# An antibody Fv against a Limosilactobacillus DUF3892 protein

This site on the DUF3892 domain-containing protein from Limosilactobacillus mixes exposed acids with aromatic rings and serines. A binder has to cover the rings while giving any polar group it buries a partner as good as the water it displaces. All structures and binding effects here are computed, and however plausible, none has been measured.

Target: MSSHSYQIVAIKTKYSFSDTPEDIIAVKLSFDYVESVPDVISSIKYGSTYYYTDRFGYKSEVEVVHPTHGDPYIRTKANYTTKDNLLSLPRF

Starting Fv: VH: EVKLVESGGGLVQPGGSLRLSCATSGFTFSDYSMAWVRQPPGKALEWLAFIESPSAGGTTDYSASVKGRFTISRDNSQSILYLQMNTLRAEDSATYYCARHNTDQNAYQYWGQGTLVTVSA VL: QVLMTQTPLSLPVSLGDQASISCRSSQSFVPPHRSNLLEWYLQKPGQSPKLLIYKASNRASGVPDRFSGSGSGTDFTLKISRVEAEDLGVYYCFQTLQIPSTFGGGTKLEIK

Co-folded model of the target and the binder:
Amino acid sequence: MSSHSYQIVAIKTKYSFSDTPEDIIAVKLSFDYVESVPDVISSIKYGSTYYYTDRFGYKSEVEVVHPTHGDPYIRTKANYTTKDNLLSLPRF
Amino acid sequence: EVKLVESGGGLVQPGGSLRLSCATSGFTFSDYSMAWVRQPPGKALEWLAFIESPSAGGTTDYSASVKGRFTISRDNSQSILYLQMNTLRAEDSATYYCARHNTDQNAYQYWGQGTLVTVSA
Amino acid sequence: QVLMTQTPLSLPVSLGDQASISCRSSQSFVPPHRSNLLEWYLQKPGQSPKLLIYKASNRASGVPDRFSGSGSGTDFTLKISRVEAEDLGVYYCFQTLQIPSTFGGGTKLEIK
């Protein structure tokens, strides 16, 4: 039961013109709930999955990146069907 | 002042259909996700359906008890929320409330007064 | 589906008493920030539900500070430090941890 999957429908970025996944600071889920990126990362650690539906209707999973330097962040988990990325979601 | 006013309730036969309306005012309707909640006489509240604001993707979700029979929809130009109820059953008899979701609270701050639906042969 | 079990079903009190209402979930609200998906509502006789507590512990606007919510995991509590006549009605906990969202069965607060 801890492996529940959540749909991201919008992102909040540090700056309005941010174009890098490191600048994503919060997400809005399909039940109209806003989660900070640290909370998303914690939820993934507990076994939750996050995905979004791109503009072509394909689902893409989200992954955590732990860089050598800097804070962890989330990004699109790439696969052969990924046509867009997390940064293409509506901003809020 | 935020206002939500349900209408369209009444007496209906089993197997029949009814459309409920929730007229809204005092806020920008298209910015908010909305829900329907019902309460059979003397019983607990039951969440039924949810519709996102258009900017959040406009998706809908339903309780298992109504999925496939009820449809939540919205008219953003008129600021009206709807619940289309088909294939009505006696257990659908309840007061039906609309409610506005507040993203910051993740909660329903504003509710209508309710409209009574009675399904009886 | 997440089952929310409220106890007691009926809570008779004298005015001025402390009241405590329990809500237990069939699924754990983890990690701890998931407690934000738990809310409390009051339905006074003949009225629509009214939001009391959002995100487990935050009072909604206009709610007196004699109301407090707490809890985590599977166990959540609503306390009223000094019950007043206007507090009478049925209290519901509500979860958005999983769709479909579900209410508890309710706790009726009534005067002895």

Antibody residues carry H: or L: for the heavy or light chain, numbered sequentially along each, and target residues have no prefix. Each mutant is built on the running best and compared with it.

## The loops facing E35, D32 and Y6

We begin with L:H33→L in CDR-L1, where the histidine hydrogen-bonds to E35 and S43 and rests against D39. The mutant scores far below the starting design. No reliable binding mode emerges, probably because leucine brings a greasy side chain to polar groups it cannot satisfy.

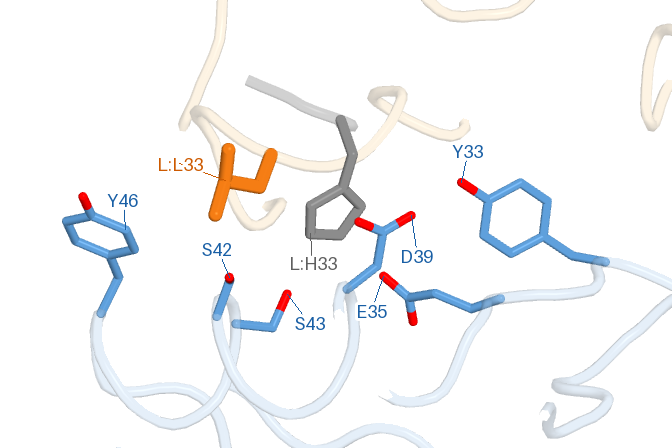
L:H33→L near E35, D39 and S43, with the old side chain gray, the new one orange and target residues blue. These views use one predicted model apiece and draw its polar contacts as dashes; the text follows the consensus of the predictions, so the two can differ.

H:H101→Y replaces a CDR-H3 histidine that lies against D32 and hydrogen-bonds to it. The swap is expected to reduce affinity, and the docking becomes uncertain. Tyrosine can donate a hydrogen bond too, but its longer reach may not suit the spacing.

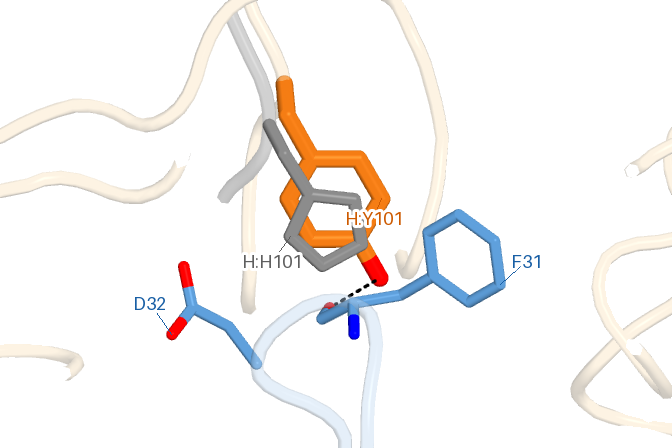
H:H101→Y beside F31 and D32.

In CDR-L3, L:L97→P alters a residue whose backbone hydrogen-bonds to Y6. It scores well below the running best, with no settled placement on the target. The loop may need leucine's particular shape to present its backbone, and proline also removes the amide hydrogen.

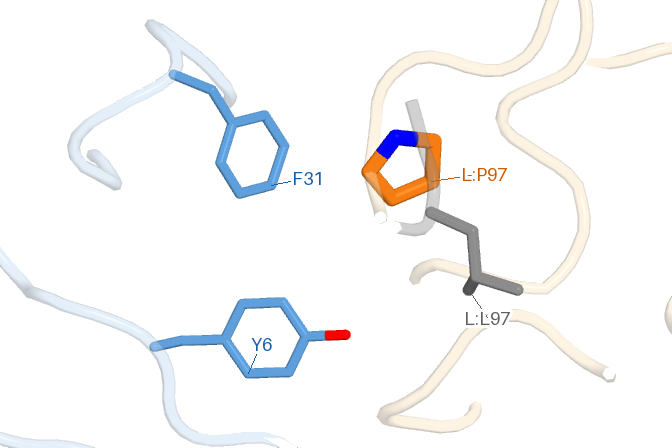
L:L97→P, overlaid on the earlier pose, with Y6 and F31.

The next mutant pairs H:S33→K with L:R34→Y. The serine sits against D32, while the arginine lies on Y6, hydrogen-bonds to Y6, S43 and Y50, and forms a salt bridge with E35. Together the swaps are expected to reduce affinity sharply. The complex is poorly defined, and although lysine might crowd the residues around D32, the two effects cannot be separated.

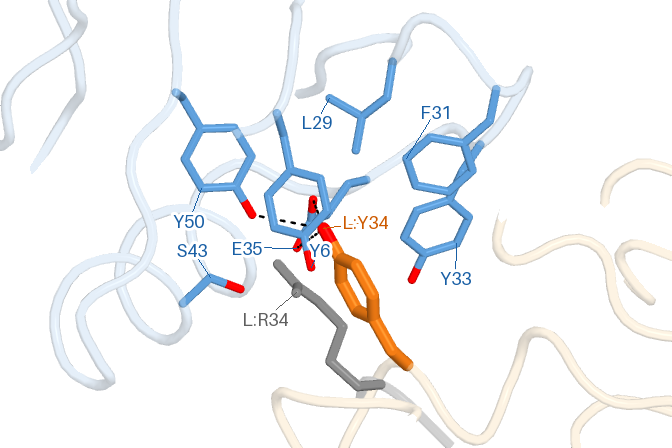
L:R34→Y among Y6, E35, S43 and Y50.

L:T96→D and L:L97→I change a threonine that grazes F31 and the leucine whose backbone meets Y6. This pair scores far below the running best and yields no dependable pose. A charge beside a phenyl ring could be costly, as could a β-branched side chain reshaping the loop.

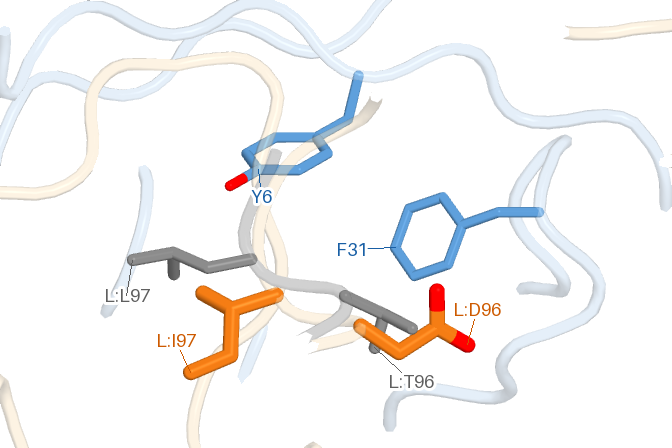
L:T96→D and L:L97→I, overlaid on the earlier pose, with Y6 and F31.

H:T103→N swaps another side chain that touches and hydrogen-bonds to D32. A large drop in affinity is predicted, and the Fv finds no convincing position. Asparagine is still polar, so the exact placement of threonine's hydroxyl and methyl probably matters.

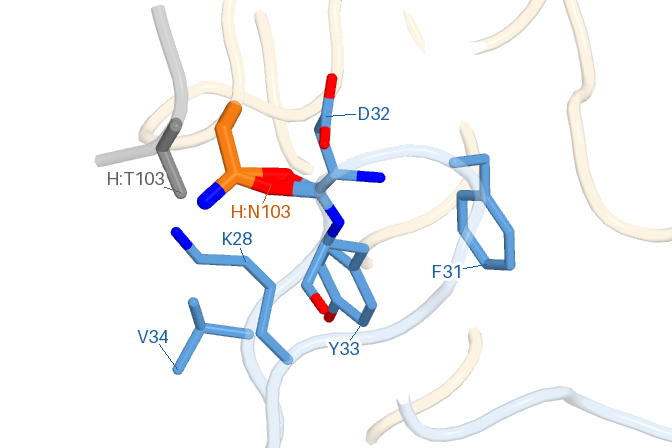
H:T103→N near D32, Y33 and V34.

H:S33→H with L:R34→N revisits the serine against D32 and the arginine spanning Y6, E35, S43 and Y50. The mutant scores far below the running best, leaving the binding mode unresolved. One position gains bulk as the other loses it, and either could be responsible.

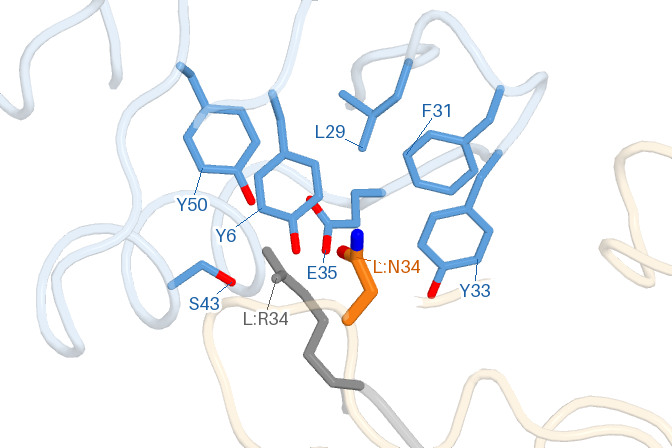
L:R34→N, overlaid on the earlier pose, with Y6, E35, S43 and Y50.

L:R34→S changes that arginine alone, with the same contacts at stake. It is expected to reduce affinity greatly. No trustworthy complex is modelled, and I infer that serine is too small to fill the space between Y6 and S43.

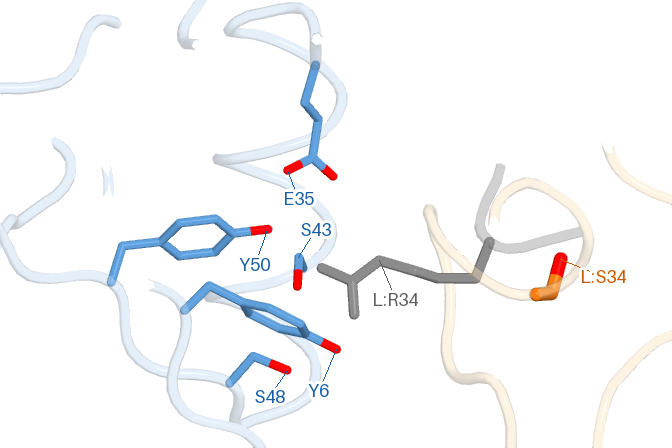
L:R34→S with Y6, E35, S43 and Y50.

## The heavy chain and the L29–D32 stretch

H:E52→Q turns a CDR-H2 glutamate resting on S30 into its neutral amide. The mutant scores far above the starting design and becomes the running best. Glutamine hydrogen-bonds to the backbone of L29 and S30 and lies against both S30 and D32. The likely benefit is twofold: a negative charge near D32 disappears, and the amide can donate to backbone carbonyls, which a carboxylate cannot.

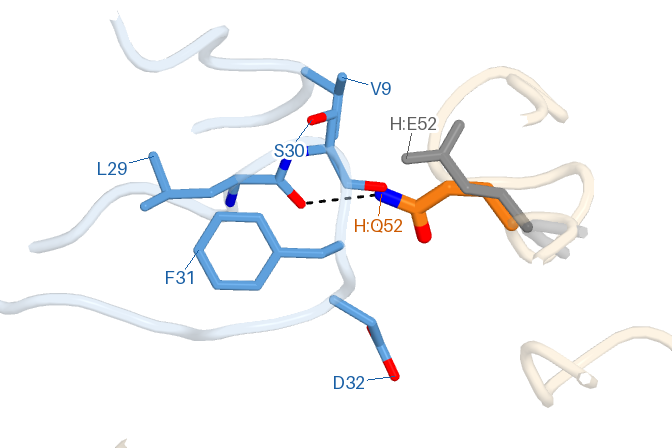
H:E52→Q beside L29, S30 and D32.

H:Q52→L and H:H101→R replace that glutamine, with its backbone hydrogen bonds, and the histidine bonded to D32. The combination is expected to reduce affinity substantially, and its docking is unreliable. Leucine cannot make the glutamine's bonds, and arginine may be too long despite its complementary charge, though neither is tested alone.

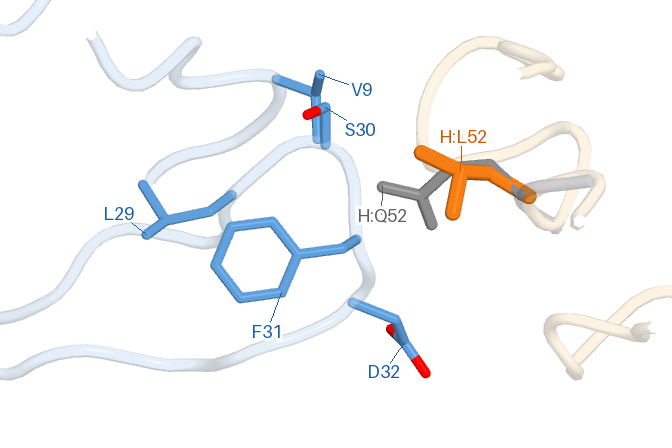
H:Q52→L, overlaid on the earlier pose, with L29, S30 and D32.

H:F50→Y adds a hydroxyl to the ring that packs against F31 and D32. It scores far below the running best. Yet the tyrosine stays on F31 and hydrogen-bonds to its backbone and to D32, while H:S33 bonds to D32 and the L:H33 backbone to Y33. Meanwhile H:Q52 loses its bond to L29, and both it and H:S33 lose their packing on D32. The hydroxyl may unsettle its neighbours, so new hydrogen bonds need not mean a better interface.

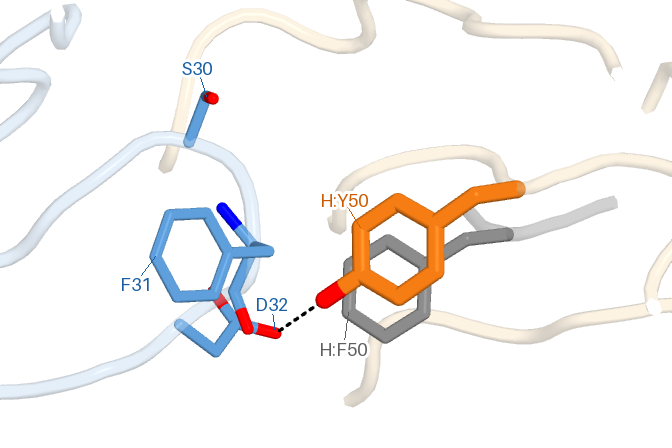
H:F50→Y with S30, F31 and D32.

H:A107→G trims a CDR-H3 residue that has no lasting contact with the target. This swap is expected to enhance affinity and joins H:Q52 in the running best. Glycine makes no steady contact either, so the contacts do not explain the gain, though a freer backbone might help the loop settle.

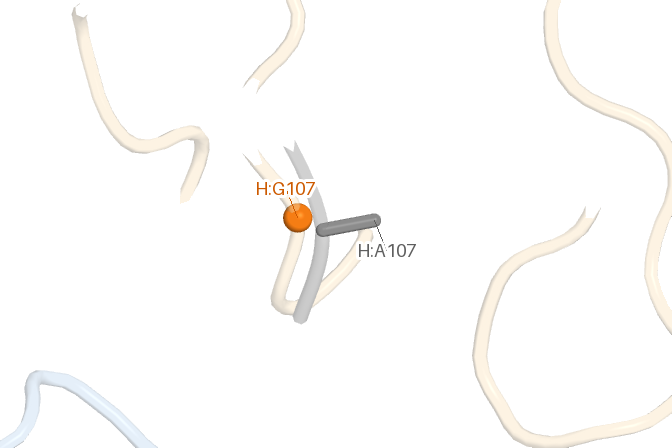
H:A107→G, with no target residue close enough to draw.

## Around Y6 and the light-chain rim

L:L97→F puts a ring on the residue whose backbone bonds to Y6. The result scores far below the running best and has no clear pose. With proline and the isoleucine-containing pair also faring badly, leucine's shape seems to matter even though its hydrogen bond comes from the main chain.

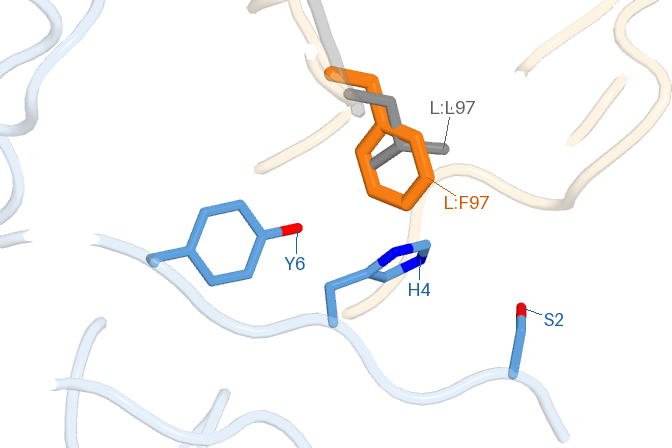
L:L97→F near S2, H4 and Y6.

H:G58→E and L:R34→F combine a glycine that makes no steady target contact with the arginine bonded to Y6, E35, S43 and Y50. The mutant scores above the running best, and both swaps are carried forward. Phenylalanine packs against Y6 and S43 without the arginine's polar bonds, H:E58 has no steady partner, and H:S33 gains a hydrogen bond to D32. Filling the space may matter more than the salt bridge, but neither swap can be credited alone. The earlier tyrosine came with H:S33→K in a different background, so it does not rule out a ring here.

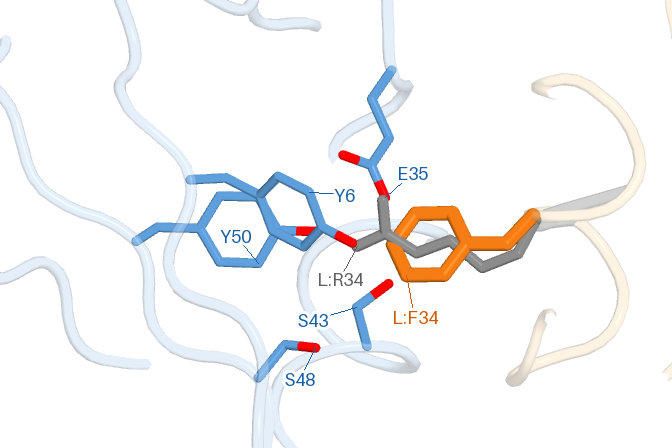
L:R34→F with Y6, E35, S43 and Y50.

L:L38→I changes a CDR-L1 residue with no sustained target contact. It scores level with the running best and is not kept. Isoleucine also stays off the target, and a new contact between L:L97 and H4 brings no evident benefit.

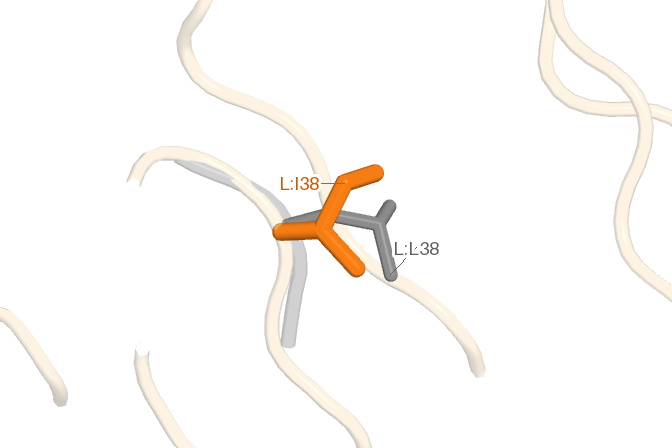
L:L38→I, with no target residue within drawing range.

L:Q27→Y replaces a glutamine that only brushes H4. Expected affinity is essentially unchanged, so the glutamine stays. Tyrosine merely skims S2 and H4, probably burying too little surface to matter.

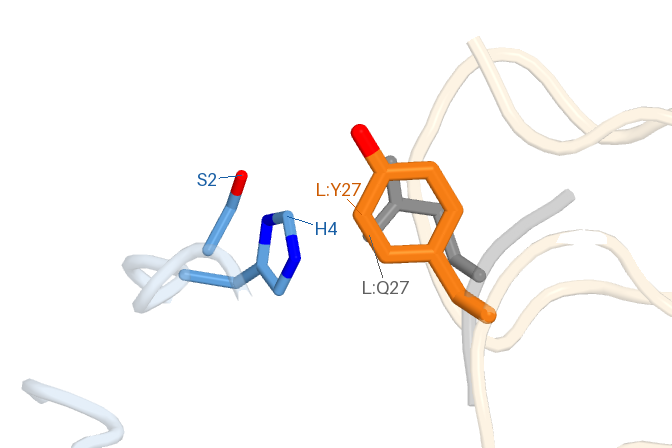
L:Q27→Y near S2 and H4.

L:F34→D exchanges the ring against Y6 and S43 for a short acid. It is expected to reduce affinity markedly. Aspartate holds no steady contact, L:P31 leaves S42 and S43, and L:H33 no longer packs on D39. L:P32 now meets D39 and S43, and H:Q52 bonds to the S30 backbone, without making up the loss. As with serine, the space probably goes unfilled, and nearby E35 may repel the new charge.

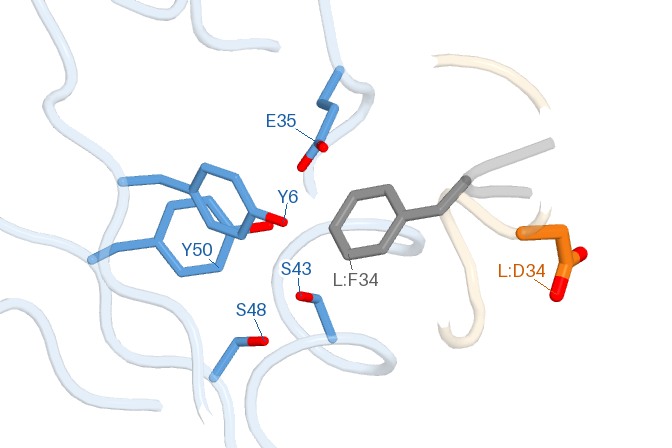
L:F34→D with Y6, E35, S43 and Y50.

## What the target asks of a binder

The overall best carries H:E52→Q, H:G58→E, H:A107→G and L:R34→F. It scores far above the start, with a confidently predicted interface.

Final Fv: VH: EVKLVESGGGLVQPGGSLRLSCATSGFTFSDYSMAWVRQPPGKALEWLAFIQSPSAGETTDYSASVKGRFTISRDNSQSILYLQMNTLRAEDSATYYCARHNTDQNGYQYWGQGTLVTVSA VL: QVLMTQTPLSLPVSLGDQASISCRSSQSFVPPHFSNLLEWYLQKPGQSPKLLIYKASNRASGVPDRFSGSGSGTDFTLKISRVEAEDLGVYYCFQTLQIPSTFGGGTKLEIK

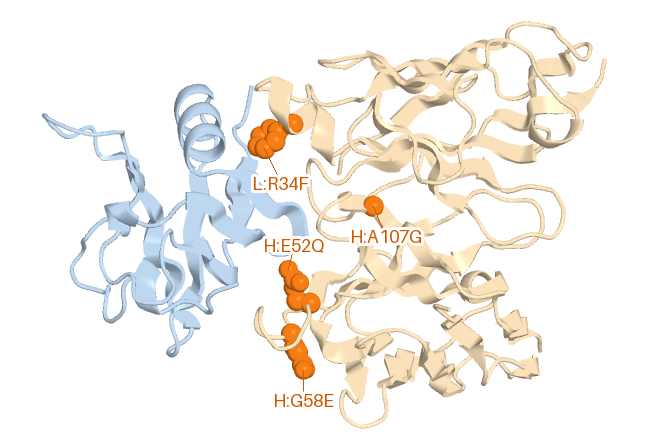
The final complex, with the target pale blue, the binder pale orange and side chains that differ from the start as orange spheres.

The predictions favor closely fitted polar side chains around D32, namely H:S33, H:H101 and H:T103, with neutral H:Q52 reaching the L29 backbone and the plain ring of H:F50 against F31. On the light chain, they favor histidine at L:33 for E35 and S43, leucine at L:97, and a large side chain at L:34 to cover Y6 and S43, with phenylalanine there alongside H:E58 in the best design. Glycine is preferred at H:107 for reasons that remain unclear. L:V30 and L:P31 on Y46, and H:N106, L:N36 and L:L37 on Y33, also contribute to the modelled interface but are never varied.

The same predictions argue against an acid at H:52, a small or acidic residue at L:34, a hydroxyl on H:F50, and longer replacements for the side chains that hydrogen-bond to D32.